The target is a Legionellaceae [ribosomal protein bS18]-alanine N-acetyltransferase, an enzyme that acetylates the N-terminus of a ribosomal protein.

Target sequence: MRPKIRPMQQNDIDRVYEIEVMSHRAPWSRDILSDCVLVGYDCRVIESKKRIEGYVICRYSFNVCHILNLCVAVSAQRKGYGRSLLRAVLSSLVNTNFDTVILEVRPSNVAALALYEKFGFRKDAIKEAYYQDENGYEDAILLKKLISKKQT

Starting binder, a 70-residue minibinder: MKKFKSHEELLYYAQGAEDLEEVAKAAVKQGFDLKKLIEANKKRAKRYPGGIREAMLLFIKYLEEELAKQ

Predicted starting complex, target first:
């Protein structure tokens, strides 16, 4: 059965938080994840066999889509779920007024960098000491993709 | 723009809003205390990471611009 992408809901937050904690060095809190749904961010989950295995959270402002979080459960990696979530976001922007997608990524996250590069994201800037955990700081690479508008 | 029932409702709405300048102008039109909004939002922003915090701090810029007109 093909995985399903759908809007994230408040009753998904326990499982989303479980993935977040297991996957990130500096995980967002449960309350932050819940707030993303509450404030109307574009929050989507990907399900396989009724089990949430990944999610994406985007904020829209003017013409820009900001991918704030894109995560797949460690046990479900390398099944194309991250690619599917990213494709779903990007395809939803076609024929809209949004023309720019941005995100931050750790330089050490080689797999995510490779994924984003395949989707046409390019390095735009460095945000110094953006990520913090118990082991210190890491810069963020700000990646940017321009969405081509087709002639109508 | 909707009529906000409280500072908290306005600040949550601004967090997800596409046009932050419009929300700041609505706060003035609806009679909100801009200094109180700015301080409350600064406190709220501290618990949010990265790009969320940056967007919340940007809203403070628009609130300050409106406050300067008063």
């Amino acid at each position: 059965m093909r995985p399903k992408i759908r809007p994230m809901q408040q009753n998904d937050i326990d499982r989303v938080y479980e993935i977040e904690v297991m996957s990130h060095r500096a995980p967002w809190s449960r309350d932050i994840l819940s707030d993303c749904v509450l404030v109307g961010y574009d929050c989507r989950v990907i399900e396989s066999k009724k089990r949430i295995e990944g999610y994406v959270i985007c904020r829209y402002s003017f013409n820009v889509c900001h991918i704030l979080n894109l995560c797949v459960a460690v046990s479900a990696q390398r099944k194309g779920y991250g690619r599917s979530l990213l494709r779903a976001v990007l395809s939803s922007l076609v024929n809209t007024n949004f023309d720019t997608v941005i995100l931050e990524v750790r330089p050490s996250n080689v797999a995510a960098l490779a994924l984003y590069e395949k989707f046409g994201f390019r390095k735009d800037a460095i945000k110094e000491a953006y990520y913090q955990d118990e082991n210190g700081y890491e810069d963020a690479i700000l990646l940017k993709k321009l969405i081509s508008k087709k002639q109508t | 723009m909707k009529k906000f029932k409280s500072h908290e409702e306005l600040l949550y709405y601004a967090q997800g809003a596409e046009d932050l300048e419009e929300v700041a102008k609505a706060a003035v039109k609806q009679g909100f205390d801009l200094k109180k909004l700015i301080e409350a939002n600064k406190k709220r922003a501290k618990r949010y990471p990265g790009g969320i915090r940056e967007a919340m701090l940007l809203f403070i810029k628009y609130l300050e611009e409106e406050l300067a007109k008063q």

The site spans the target's helical residues I32, D35, C36, L38 and V39, strand residues R59, Y60, S61, H66, L68, E104 and K127, and loop residues W28, Y41, F62, F98 and Y130. All structures and outcomes here come from prediction and interface scoring, with nothing measured. Every edit is to the binder, and each variant is compared with the baseline, the best design so far.

## Variant 1: L20Y and E54V

L20Y in helix 2 with E54V in helix 4 ranks far lower. In the baseline, L20 grazes target R59 and F62, while E54 forms a salt bridge with target K127, close to the like-charged E104. Valine cannot keep that bridge, but the variant has no reliable pose, and neither edit can be singled out.

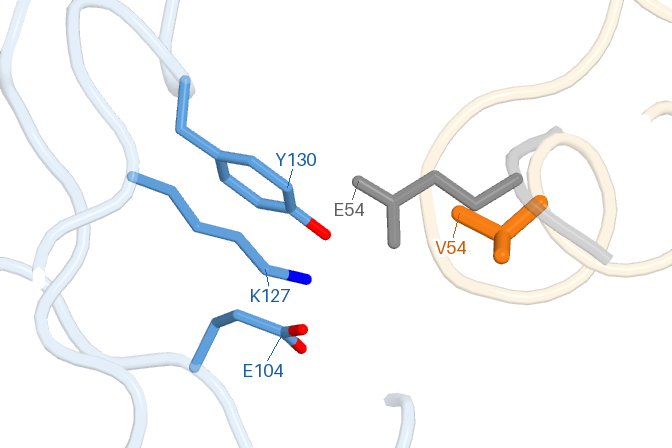
E54V laid onto the earlier pose near target E104, K127 and Y130, with the old side chain gray, the new one orange and target residues blue. The close-ups each come from a single predicted structure, whose polar contacts are dashed; some don't hold up in repeat predictions, and the text doesn't count them.

## Variant 2: P49I

The loop edit P49I is strongly disfavored by the calculation. P49 rests against target W28 and I32, and with isoleucine no convincing complex emerges. Both side chains are nonpolar, so proline's ring shape or its restraint on the backbone may be what matters.

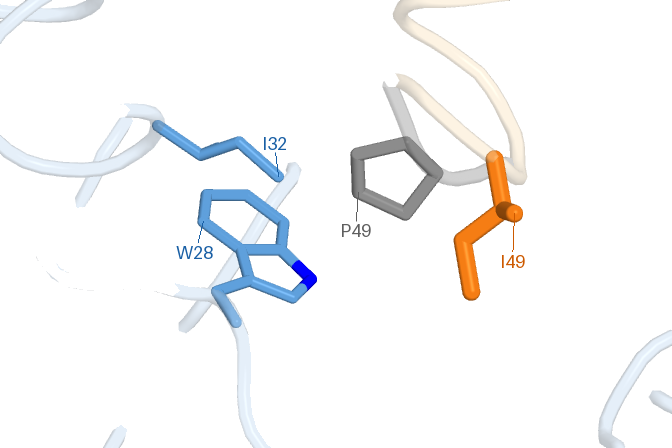
P49I placed on the earlier pose, beside target W28 and I32.

## Variant 3: Q15F and G50W

Combining Q15F in helix 1 with the loop edit G50W gives a poorer predicted binder. F15 keeps the contact with target V39 and adds D35, but retains the backbone hydrogen bond only to Y41, losing R59. W50 lies against target Y130, which glycine hardly reached, and hydrogen-bonds to its backbone. Binder Y12 gains a hydrogen bond to target D35, while binder Y48 stops packing there. The losses may outweigh the added aromatic surface.

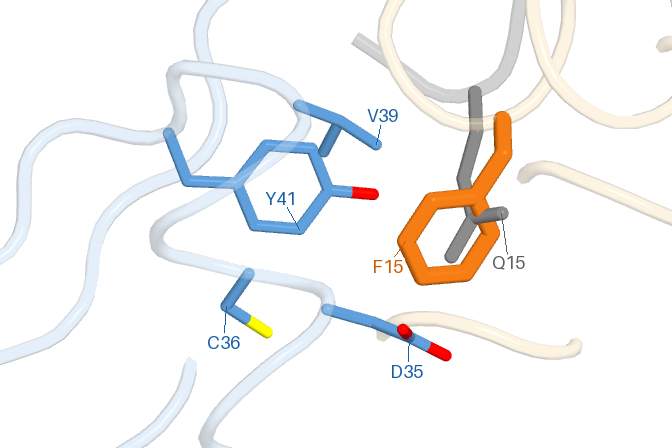
Q15F with target D35, C36, V39 and Y41.

## Variant 4: E54R and A55Y

E54R and A55Y, both in helix 4, are far inferior by the score. Arginine puts a positive charge where glutamate paired with target K127, and tyrosine adds bulk where alanine fitted against target R59. Either could be disruptive, and the pose is too uncertain to tell.

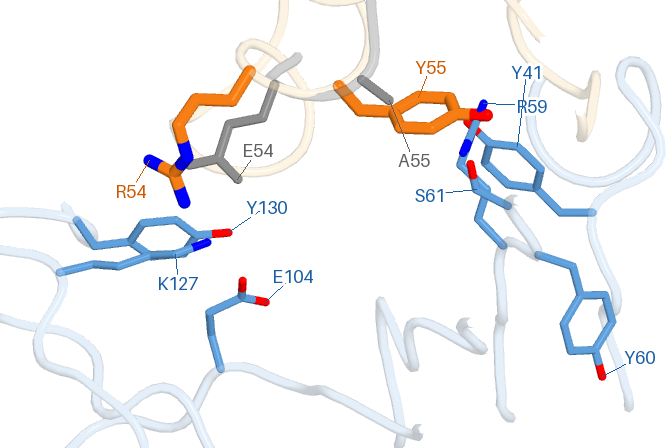
E54R and A55Y overlaid on the earlier pose, near target R59, E104 and K127.

## Variant 5: G16S

G16S in helix 1 is predicted to weaken binding sharply. G16 only brushes target V39 and Y41, yet the serine variant finds no dependable pose. A polar group may sit poorly here, though the contacts do not establish this.

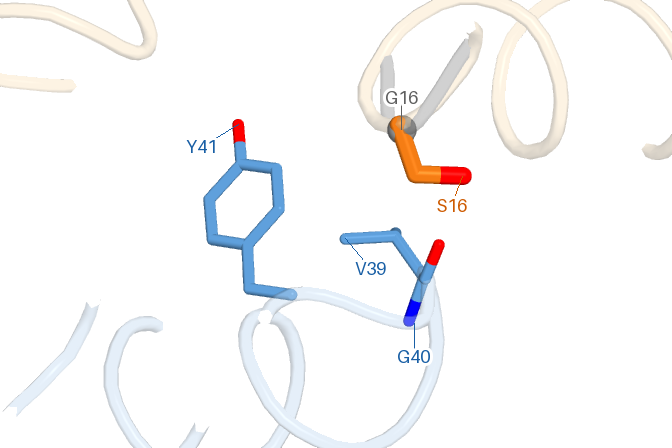
G16S superimposed on the earlier pose, by target V39, G40 and Y41.

## Variant 6: Y12L

Y12L in helix 1 ranks higher and becomes the baseline. Tyrosine lay against target L38 and V39, whereas leucine just skims V39. Leucine suits a helix, but the reduced contact does not explain the gain.

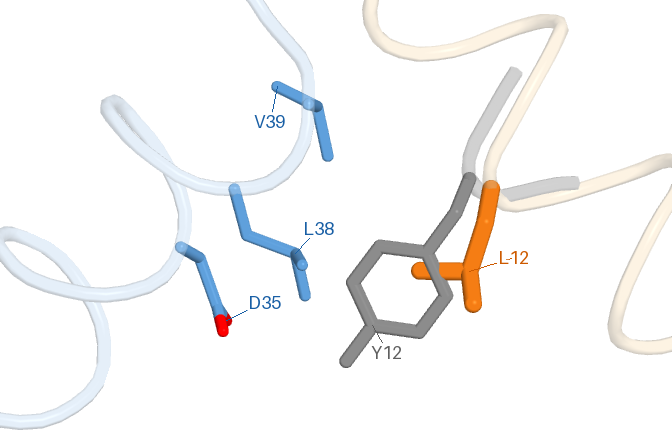
Y12L beside target D35, L38 and V39.

## Variant 7: E18Q and L57E

The calculation favors the loop edit E18Q together with L57E in helix 4, and both join Y12L in the baseline. Like glutamate, Q18 leans on target Y60 and shares a backbone-to-backbone hydrogen bond with F62. Position 57 has no stable target contact before or after. The shifted charge could matter, but the contacts credit neither edit.

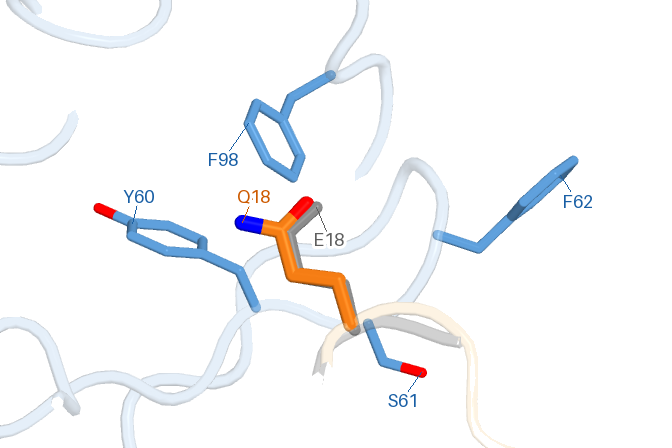
E18Q with target Y60, S61, F62 and F98.

## Variant 8: L20W and A55Y

L20W paired with A55Y ranks lower. W20 presses against target R59, which leucine scarcely met. Y55 keeps alanine's contact with R59 and also packs against and hydrogen-bonds to target H66. However, binder Q18 loses its backbone bond with target F62, suggesting that the larger rings displace the loop.

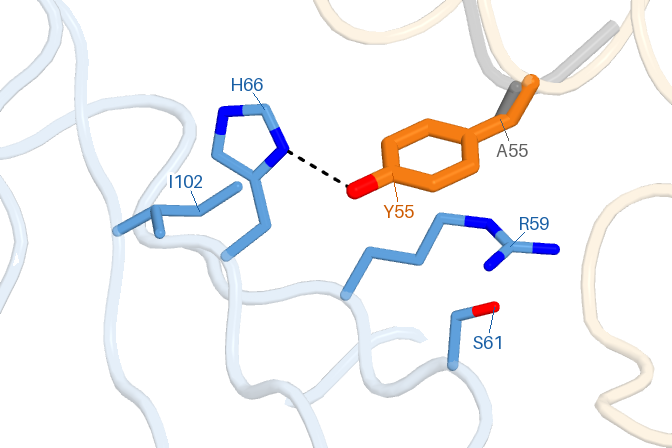
A55Y among target R59, S61, H66 and I102.

## Variant 9: R47P and E54A

R47P in helix 3 with E54A makes a much poorer predicted binder, without a trustworthy pose. R47 formed a salt bridge with target D35 at the start, but in this baseline only grazes I32. Proline may distort the helix, and alanine cannot pair with target K127, so both edits are suspects.

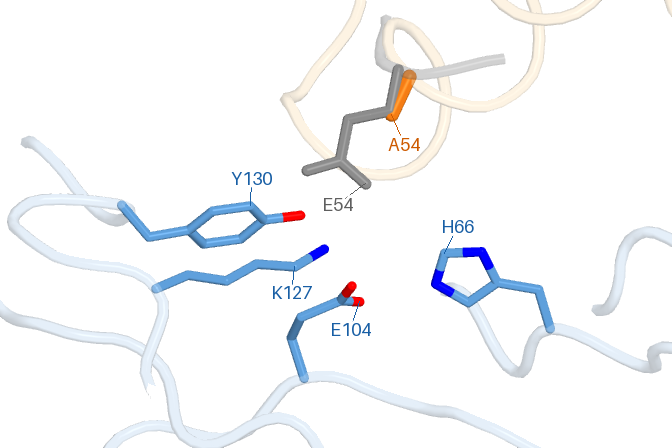
E54A near target H66, E104, K127 and Y130.

## Variant 10: A17W and L20D

The loop edit A17W, made alongside L20D, is disfavored by the calculation. D20 turns a faint contact with target R59 into a salt bridge. W17, though, hardly reaches R59 and loses alanine's backbone hydrogen bond to it. The new charge pair may not compensate for that bond.

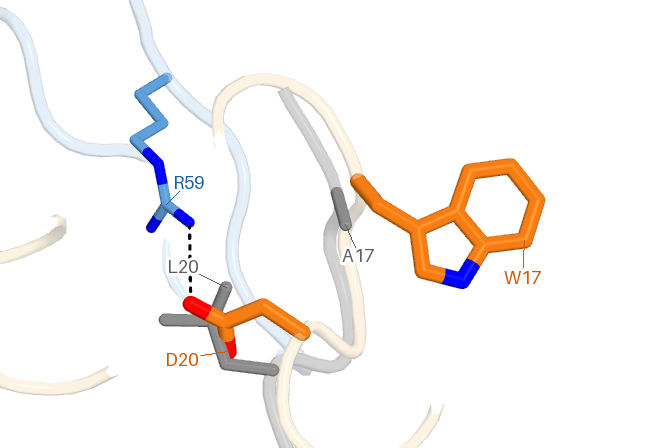
A17W and L20D around target R59.

## Variant 11: G16E and L20F

Together, G16E and L20F are predicted to weaken binding greatly. E16 lies against target V39, G40 and Y41, and F20 against R59, where the old residues made only glancing contact. Binder Q15 meanwhile loses its packing with target V39. A charged side chain on this largely nonpolar patch is a plausible cost, although L20F may contribute.

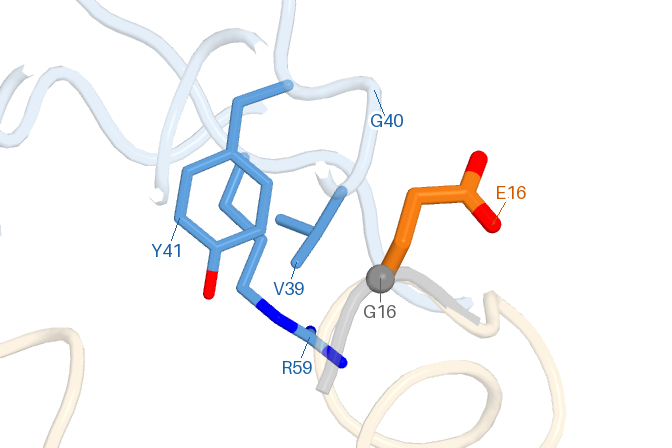
G16E against target V39, G40, Y41 and R59.

## Variant 12: P49W and G50E

The neighboring loop edits P49W and G50E rank far lower, and no credible pose forms. They remove the proline that fits target W28 and I32, and the glycine that skims Y130. As with P49I, losing proline may upset the loop, though the new glutamate could also interfere.

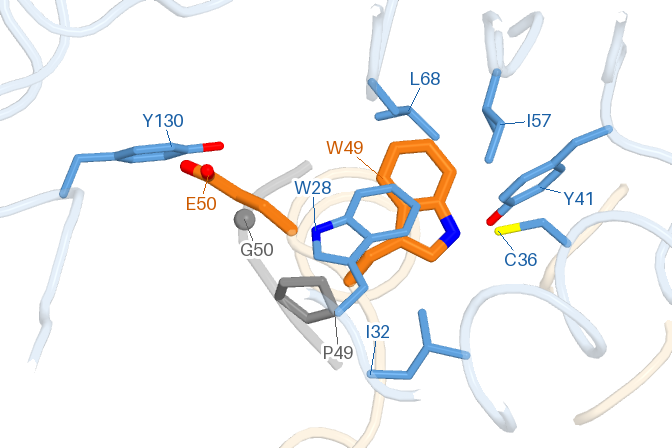
P49W and G50E laid onto the earlier pose, near target W28, I32 and Y130.

## Variant 13: E54M

E54M alone is inferior by the score. Methionine packs against target K127 but gives up the salt bridge. It also removes the like-charge approach to target E104, so the attraction to K127 appears to be worth more than that repulsion costs.

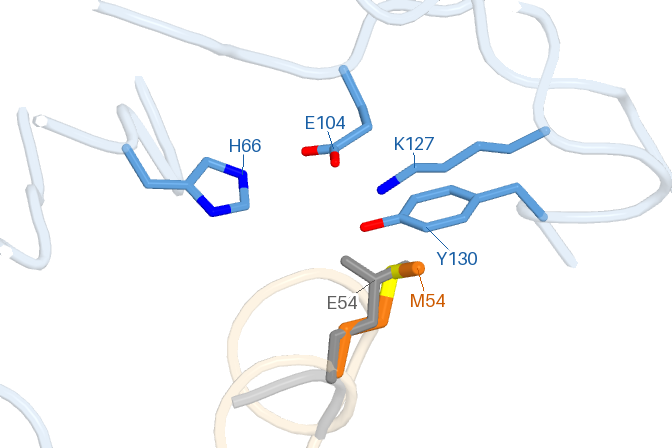
E54M with target H66, E104, K127 and Y130.

## Variant 14: A14L

The calculation heavily disfavors A14L in helix 1. Both side chains make only marginal contact with target R59, and binder Q18 even gains a backbone hydrogen bond to target S61. The contacts leave the drop unexplained, though crowding within the binder is possible.

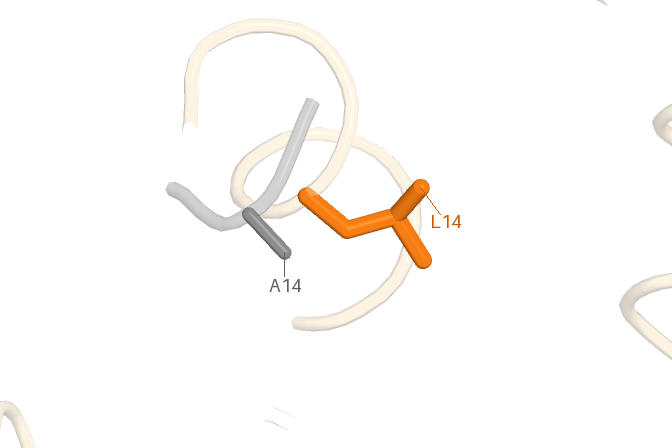
A14L, with no target residue close enough to be drawn.

## Variant 15: L12Y and Q15M

L12Y with Q15M is predicted to strengthen binding, and both enter the baseline. The restored tyrosine rests on target L38, where leucine only skimmed V39. M15 preserves glutamine's packing against target V39 and its backbone hydrogen bonds to Y41 and R59. A flexible, nonpolar side chain plausibly suits V39. Since leaving tyrosine was favored earlier, its value may depend on its neighbors, and neither edit is isolated here.

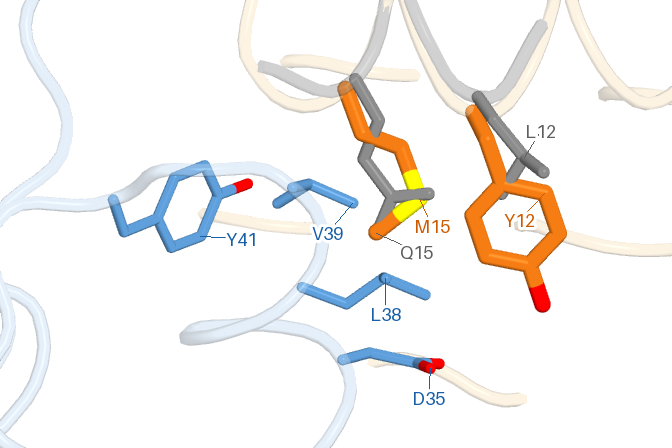
Q15M and L12Y beside target D35, L38, V39 and Y41.

## Variant 16: G16A and E64K

G16A with E64K in helix 4 ranks about level, so the baseline stands. Alanine settles against target V39 and Y41, which glycine only brushed, and position 64 makes no lasting target contact in either form. Position 16 seems to tolerate a methyl group better than the polar side chains tried, unless the two edits offset each other.

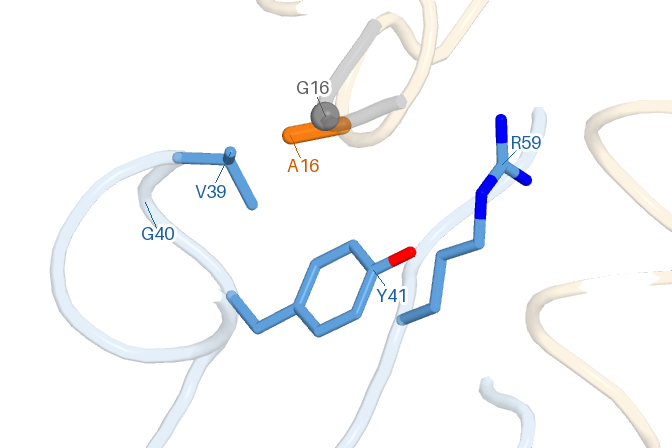
G16A next to target V39, G40, Y41 and R59.

## Variant 17: I52A and E54R

I52A and E54R, both in helix 4, rank far lower and yield no reliable pose. Alanine removes most of the side chain that nestles against target W28 and Y41, while arginine replaces the acidic partner of K127 with a like charge. Their separate effects are unknown.

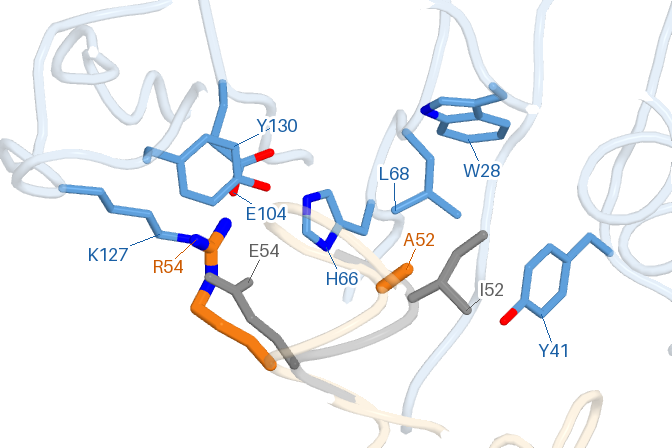
E54R and I52A overlaid on the earlier pose, near target W28, Y41, E104 and K127.

## Final design and lessons

The best design is variant 15, which carries Q15M, E18Q and L57E, with position 12 back to tyrosine. It ranks far higher than the start, and its interface is predicted with confidence.

Final sequence: MKKFKSHEELLYYAMGAQDLEEVAKAAVKQGFDLKKLIEANKKRAKRYPGGIREAMELFIKYLEEELAKQ

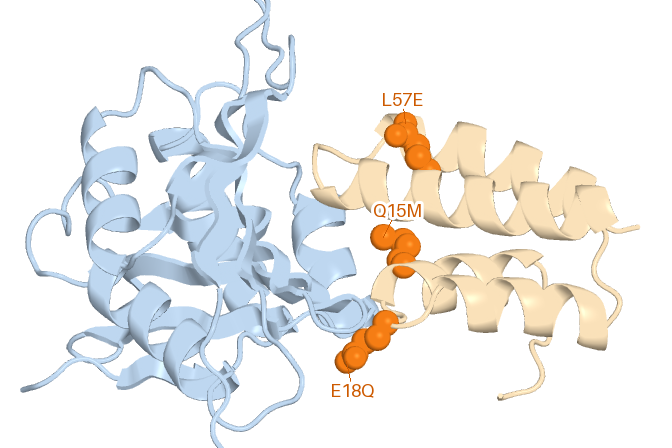
The whole final complex, with the target pale blue, the binder pale orange and side chains that differ from the start as orange spheres.

The predictions favor nonpolar packing on the target's helical face, with binder M15 on V39 and Y12 on L38, although leucine also serves at position 12. Binder Y48 covers target I32 and hydrogen-bonds to D35, P49 fits W28 and I32, and I52 fills the space by W28 and Y41. Of these last three, only the proline is tested alone.

They also favor keeping the backbone hydrogen bonds from binder 15 to target Y41 and R59, 17 to R59, 18 to F62, and 51 to Y130. The preferred side chains are glutamate at 54, facing target K127, alanine at 14, and glycine or perhaps alanine at 16. Alanine at 17 and 55 and leucine at 20 are the safer choices, though their replacements come only in pairs.

The calculations argue against replacing P49, removing the charge at 54, putting polar groups at 16 or crowding target R59 with large rings. Added side-chain contacts do not pay off in any variant that also loses a backbone hydrogen bond.